# Substitutions in a minibinder against fungal U2 small nuclear ribonucleoprotein A'

The target is fungal U2 small nuclear ribonucleoprotein A': MKLTVDVINDAVTRINSLNDRELVLRDLRLPAIENLGGTKDLNDTIDFCNNDLKSLENFPRMLRLKHLLMANNRISHITNGLEEYLPNLKSLILTNNAMTDLAEVDALATLPSLEFLSFLDNPVSKKPDYRLYVIHKLPQVRVLDFKKVSQKEREQAQAMFQ

Starting binder: QLKRRKLRTEKIEKKAEEAIKEFSGDDPEDARILLEFFHNLLPEPIAKKLARMLKKKMEEEEEEEEEEEEE

Folding the sequences together gives this model.
């Protein structure tokens, strides 16, 4: 199913447990992100879980968006310059996606508000030194793969990748 | 495929239980954020169980704090 303005207009919107406005776009067999200008930048969270998305890209400027729930997609690429469109993004949950290349993680370094990140069950998370690499590249992230980043881990990452 | 999905669910549920223990005392706002993510990742019965665990643990810590202040 293509992500059209009509699909966005018909989508469920709810107030979630964080009192955030959440746009529900899960389980739609979406192949790509597009047309999100139709959301009118009113949502704090978008639930994209269980689609066929391949790239984190094509966002319009969305100043309210804090949380992207992207579990169970096929994401293997993250566009550069994402901070121009999602400057306040706080959480990016990419559990069970297709991330393979550690270098793709570097695109997230410019997101100043990013605190929660998951690559759990991606091929990249099985690479040697994955956790310390991400900790080193993304010092703003406080919770990686649902686990607090400890000061000991930050010291280990600095020693390894300095 | 069904075995892989079940193993993934069990792995995520274990991560969620560990997160509840790690965050509930020190970072209650972070615990609420993570619980919302787990609600989206896990079957509803499991997500509801985790929500009750977090709520109970936060209530116990509030009661302990009130008792310490009264002393």
């Amino acid at each position: 199913m293509k992500l059209t303005v009509d699909v966005i207009n018909d989508a469920v919107t709810r107030i979630n447990s964080l009192n955030d406005r959440e746009l529900v776009l899960r389980d739609l067999r979406l192949p790509a992100i597009e047309n999100l200008g139709g959301t009118k930048d009113l949502n704090d969270t978008i639930d994209f879980c269980n689609n066929d998305l391949k790239s984190l890209e094509n966002f319009p400027r969305m100043l309210r968006l804090k949380h992207l729930l992207m579990a169970n997609n096929r994401i293997s690429h993250i566009t550069n310059g994402l901070e121009e469109y999602l400057p306040n993004l706080k959480s990016l949950i990419l559990t069970n996606n297709a991330m393979t290349d550690l270098a793709e993680v570097d695109a997230l370094a410019t997101l100043p508000s990013l605190e929660f990140l998951s690559f759990l069950d991606n091929p990249v998370s099985k690479k040697p030194d994955y956790r310390l690499y991400v900790i080193h590249k993304l010092p703003q992230v406080r919770v990686l793969d649902f686990k607090k980043v400890s000061q000991k881990e930050r010291e280990q990452a600095q020693a390894m990748f300095q | 495929q069904l075995k892989r999905r079940k193993l993934r669910t069990e792995k995520i549920e274990k991560k969620a239980e560990e997160a509840i223990k790690e965050f509930s005392g020190d970072d209650p706002e972070d615990a609420r954020i993570l619980l919302e993510f787990f609600h989206n990742l896990l079957p509803e019965p499991i997500a509801k169980k985790l929500a009750r665990m977090l709520k109970k643990k936060m209530e116990e810590e509030e009661e302990e704090e009130e008792e310490e202040e009264e002393e």

All structures and effects described here are model predictions, unverified by experiment.

## R8Y+D30E

The R8Y+D30E variant should bind less tightly than the starting design, which remains the working design. On helix 1, Y8 lies against target N72, T95 and N96 but cannot keep arginine's salt bridge to target D121. On helix 2, the longer E30 still pairs with target R142 but approaches the like charge of target E115. Either change could be costly.

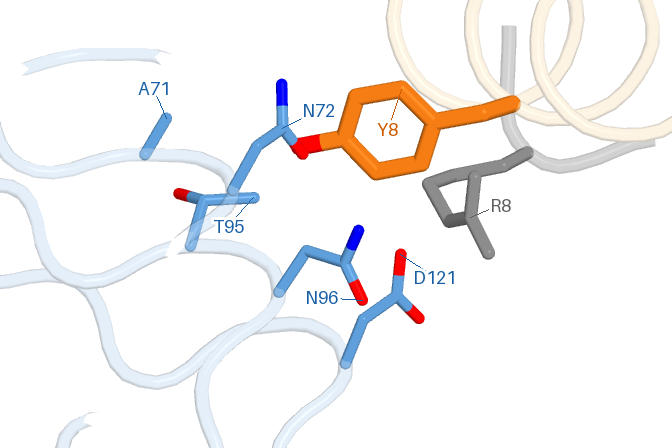
R8Y near target N72, T95, N96 and D121, with the old side chain gray, the new one orange and target residues blue. Only one of the repeated predictions is pictured each time, with dashes for its possible hydrogen bonds; the text counts only contacts that most of the models share.

## E22T+L34M

Assuming the binder acquires E22T+L34M, the predicted complex is less stable, so neither substitution is kept. On helix 2, M34 retains leucine's contact with target F116 and adds F146. However, T22 on helix 1 no longer reaches target K148, and binder D27 loses its salt bridge to that lysine, which may outweigh the gain.

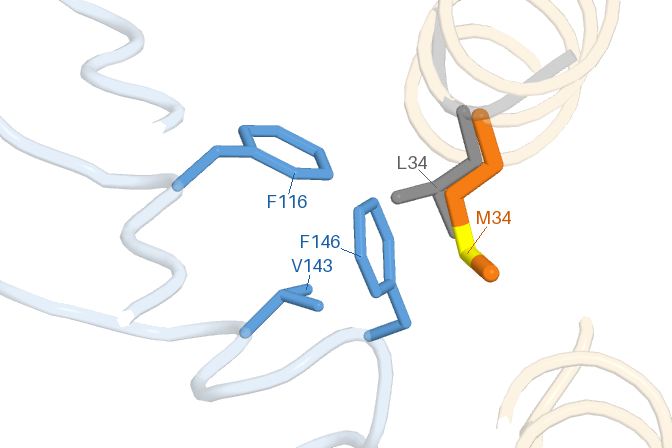
L34M with target F116, V143 and F146.

## R32Y+E36I

With R32Y+E36I, predicted affinity falls far below the working design's, and the pair is dropped. On helix 2, Y32 turns a glancing contact into packing against target L18 and a hydrogen bond to H67. I36 keeps only target L18, giving up glutamate's salt bridge to R14 and hydrogen bond to S17. Isoleucine may be too short to compensate through packing.

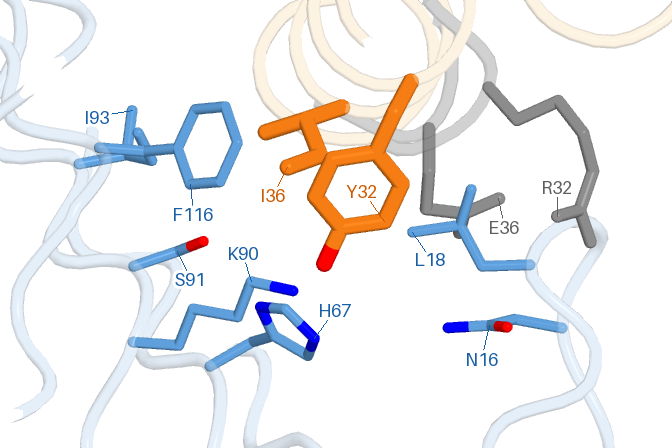
R32Y+E36I near target N16, L18 and H67.

## R8T+E36N

The binder is changed by R8T+E36N, and predicted binding is greatly impaired. T8 hydrogen bonds to target N96, and N36 to target S17, but the salt bridges to target D121 and R14 both disappear. Short neutral groups seem poor replacements for these charge pairs, and the working design stands.

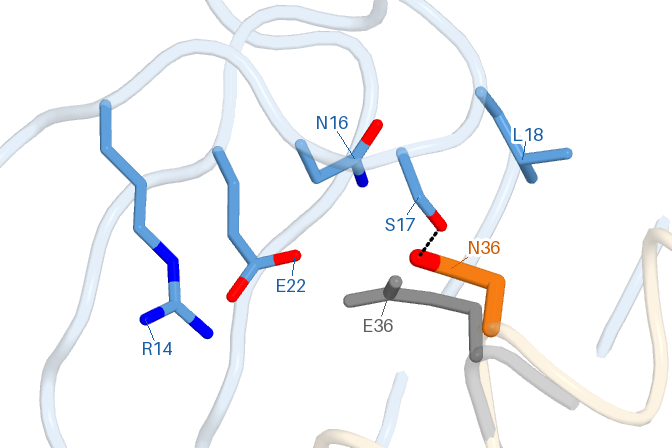
E36N with target R14, N16, S17 and L18.

## E36Q+L41Y

Given E36Q+L41Y, the candidate is expected to fall far short of the working design and is discarded. Q36 hydrogen bonds to target T45 but forfeits the R14 salt bridge. Further along helix 2, Y41 touches target A71 and T95 and loses leucine's contact with F146, suggesting that the ring fits this spot poorly.

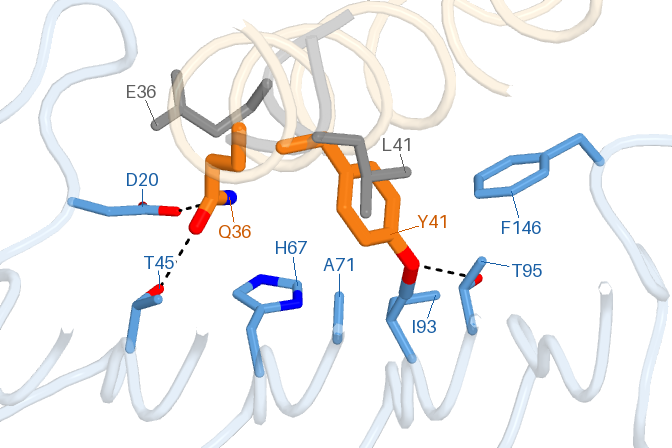
E36Q+L41Y near target T45, H67, A71, T95 and F146.

## F23L+L41E

The F23L+L41E variant should bind much less tightly, so it is set aside. L23, on helix 1, preserves phenylalanine's contacts with target V143 and K148. E41 leaves target T95 and F146 and only grazes R26 and A71, while binder F37 also loses target F146. A charge on this nonpolar patch is the likelier problem.

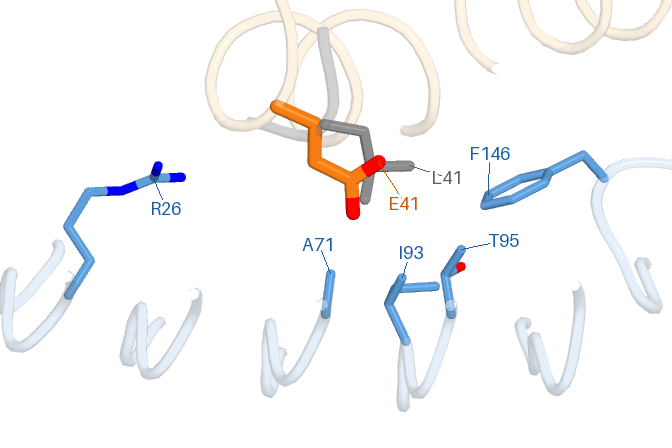
L41E with target R26, A71, T95 and F146.

## A19F+F38S

Assuming the binder acquires A19F+F38S, the modelled complex is far less stable, and the pair is rejected. Previously, A19 on helix 1 brushes target F146 and F38 on helix 2 rests against it. The candidate has no reliable predicted placement, so contacts cannot explain the result. Crowding at 19 and lost packing at 38 are both possible.

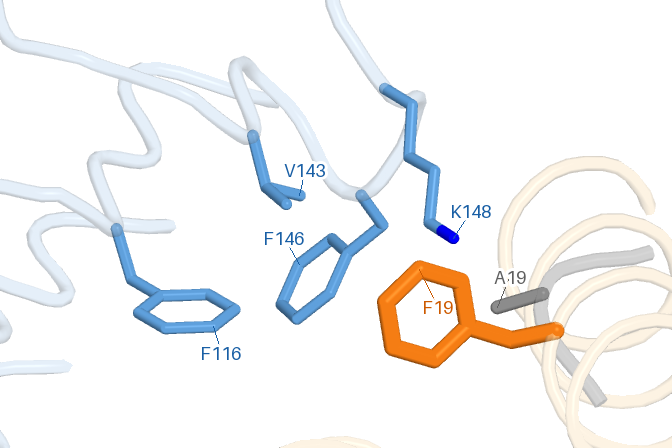
A19F with target F116, V143, F146 and K148.

## K11R+E36F

With K11R+E36F, predicted affinity rises, and this candidate becomes the working design. R11, on helix 1, maintains lysine's salt bridge to target D121. F36 gives up the polar bonds to target R14 and S17, but removes a negative charge near target E22 and spreads across N16, L18, T45 and L69. Binder L34 also gains target F146. The ring's broad coverage plausibly repays the lost bonds, though R11 may contribute.

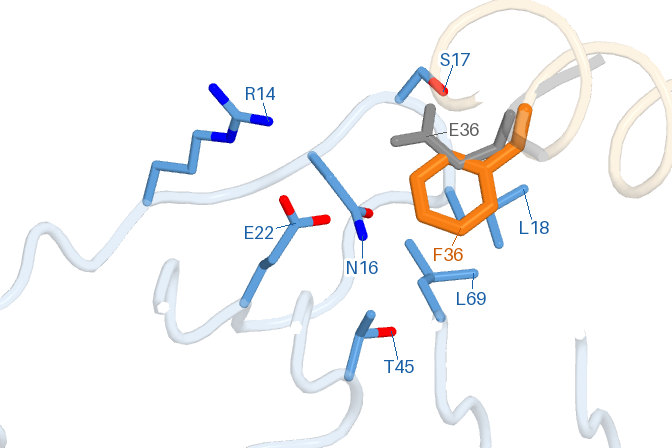
E36F with target R14, N16, L18, E22, T45 and L69.

## R32Y+H39E

The binder is changed by R32Y+H39E, and predicted binding is enhanced, so both are carried forward. On helix 2, E39 hydrogen bonds to target S17, where histidine has no lasting contact. Y32 touches target L18 more lightly than arginine does. The new bond is the more visible gain, but the pairing leaves the credit uncertain.

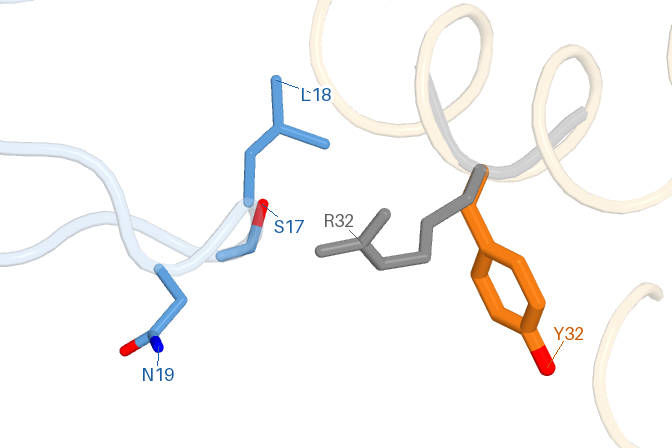
R32Y beside target S17, L18 and N19.

## E22L+F36D

Given E22L+F36D, the candidate is expected to trail the working design by a wide margin and is not retained. L22 loses only faint contacts with target K147 and K148. D36 restores a salt bridge to target R14, but abandons T45 and L69 and puts a negative charge near target E22 again. The salt bridge appears to be worth less than the ring.

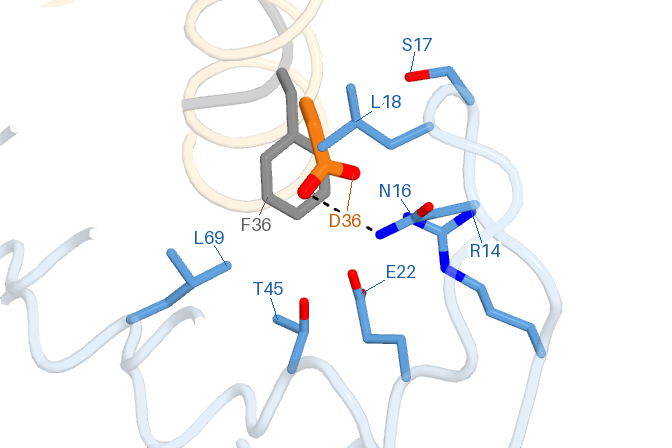
F36D with target R14, N16, L18, E22, T45 and L69.

## D27G+F38M

The D27G+F38M variant should bind much less tightly, leaving the working design unchanged. Neither D27 nor G27, in the binder's loop, holds a steady target contact here, and M38 still meets target F146. Binder N40 loses a hydrogen bond to target D47, but the contacts explain little. A looser loop or the missing ring may matter.

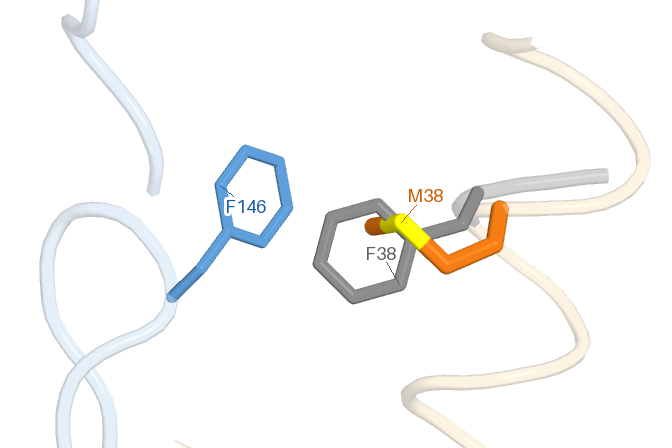
F38M beside target F146.

## K15E+D30P

Assuming the binder acquires K15E+D30P, the predicted complex is far less stable, and neither is adopted. On helix 1, residue 15 moves from target L120 to K147. P30 keeps target F116 but loses the R142 salt bridge, and proline may also disturb helix 2. A new salt bridge from binder E29 to target K90 appears insufficient.

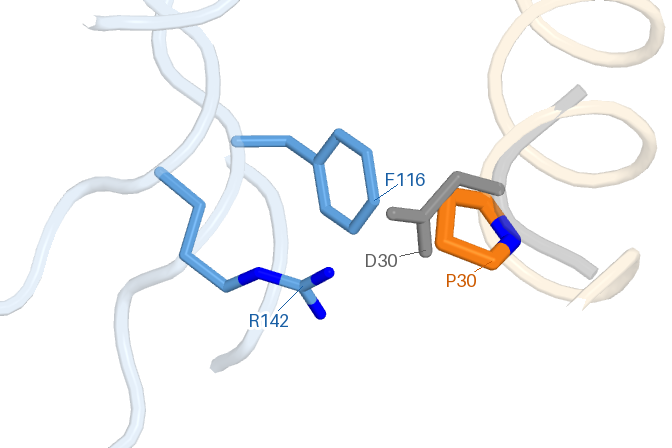
D30P with target F116 and R142.

## R8E+F37E

With R8E+F37E, predicted affinity drops sharply, and the candidate is discarded. E8 loses target N96 and the salt bridge to D121, whose charge it now shares. On helix 2, F37 spans target L69, S91, I93, F116 and F146, whereas E37 retains only I93 and F146. Placing a carboxylate on this largely nonpolar surface is probably expensive.

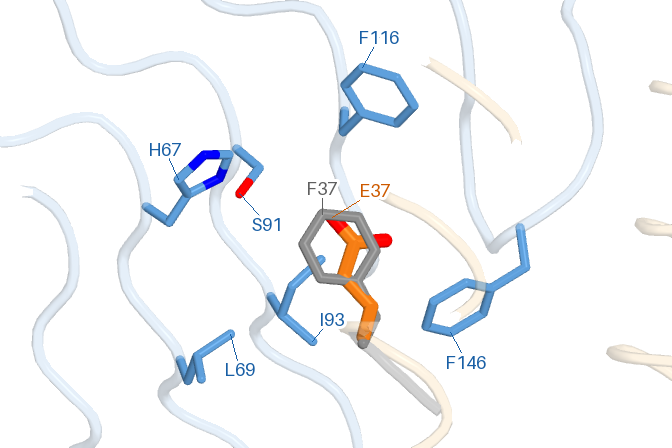
F37E with target L69, S91, I93, F116 and F146.

## I12A+F37L

The binder is changed by I12A+F37L, and predicted binding suffers greatly, so the working design stays. On helix 1, A12 loses isoleucine's light contacts with target T95, L120 and D121. L37 holds target I93 and F116 but misses L69, S91 and F146. Nonpolar character alone seems insufficient at 37, although A12 may share the cost.

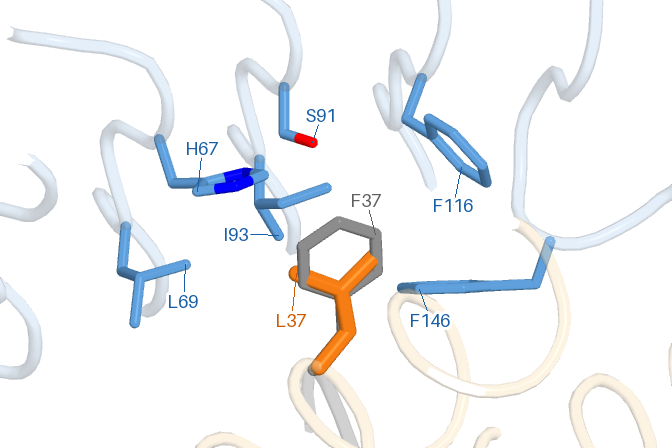
F37L with target L69, S91, I93, F116 and F146.

## D30E+L34N

Given D30E+L34N, the candidate is expected to fall short of the working design and is dropped. E30 switches its salt bridge from target R142 to K148, while binder F23 loses target V143 and K148. Polar N34 only skims target F116 and F146, which leucine covers, probably weakening the nonpolar center of the interface.

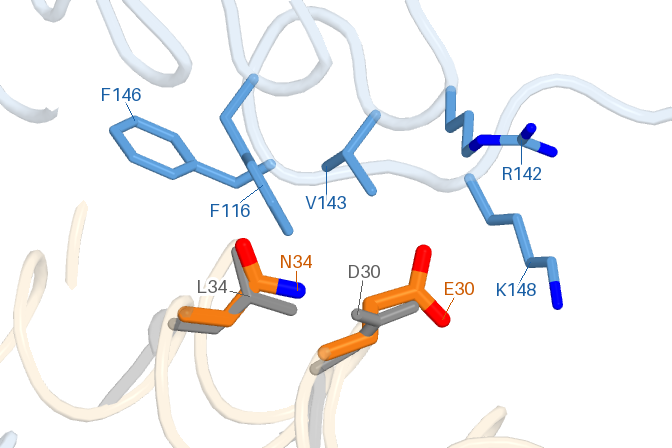
D30E+L34N with target F116, R142, V143, F146 and K148.

## F38Y+E39S

The F38Y+E39S variant should bind much less tightly and is not carried forward. Y38 still lies against target F146, but the shorter S39 loses the hydrogen bond to target S17. That loss may contribute, as may a poorly accommodated tyrosine hydroxyl.

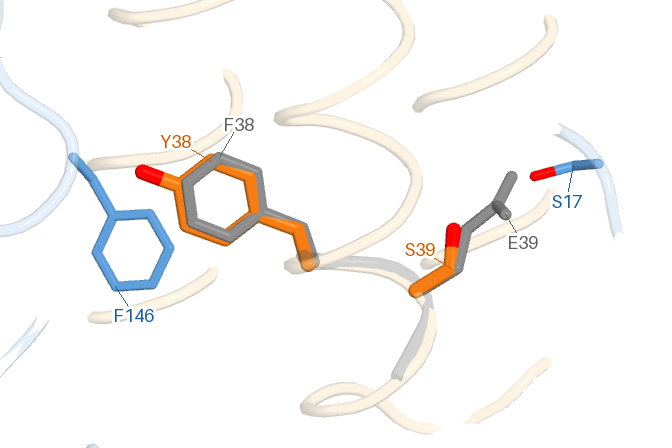
F38Y+E39S with target S17 and F146.

## I12L+K15V

Assuming the binder acquires I12L+K15V, the predicted complex is more stable, and both are kept. V15 preserves lysine's contact with target L120 and adds F146, while L12 lightly touches both. Binder L41 gains target I93. These nonpolar side chains plausibly extend the packing around target F146. Binder N40 loses its bond to target D47 here, as in several weaker candidates, so that bond seems dispensable.

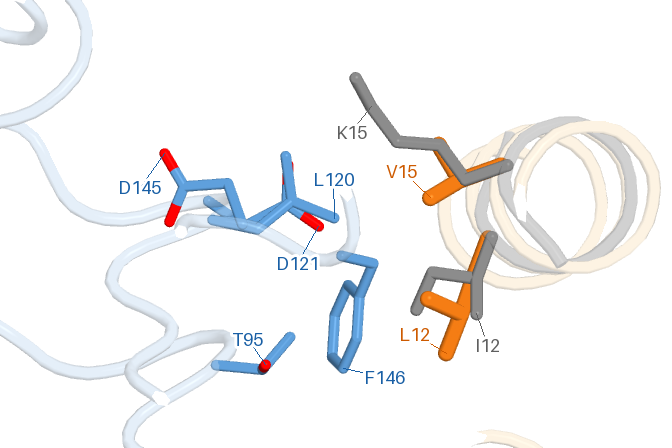
I12L+K15V with target T95, L120, D121 and F146.

## What the target wants from a binder

The best design carries K11R+I12L+K15V+R32Y+E36F+H39E. It is predicted to bind far better than the starting design, with a confidently modelled interface.

Final sequence: QLKRRKLRTERLEKVAEEAIKEFSGDDPEDAYILLFFFENLLPEPIAKKLARMLKKKMEEEEEEEEEEEEE

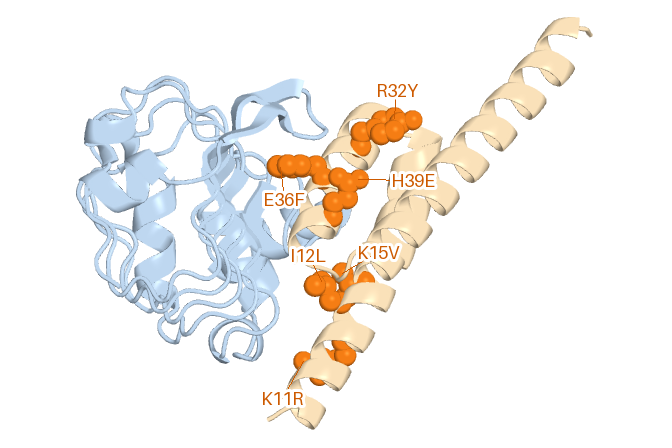
The final complex, with the target pale blue, the binder pale orange and side chains that differ from the start as orange spheres.

The predictions favor a nonpolar center over target L69, I93, F116 and F146, with binder F37 spanning it and I33, L34, F38 and L41 around it. They favor extending this surface with an aromatic ring at binder 36, toward target N16, L18 and L69, and with aliphatic residues at binder 12 and 15, toward target L120 and F146. Binder F23 covers target V143 and K148.

At the rim, the predictions favor positive side chains at binder 8 and 11 near target D121, aspartates at binder 27 and 30 for target K148 and R142, and glutamate at binder 39 for target S17. Binder N40 adds a backbone hydrogen bond to target R26.

They disfavor polar or charged residues at binder 34, 37 and 41, smaller side chains at 36 and 37, replacing R8 or F38, and glutamate or proline at 30. Because every candidate pairs substitutions, each preference at a single position remains an inference.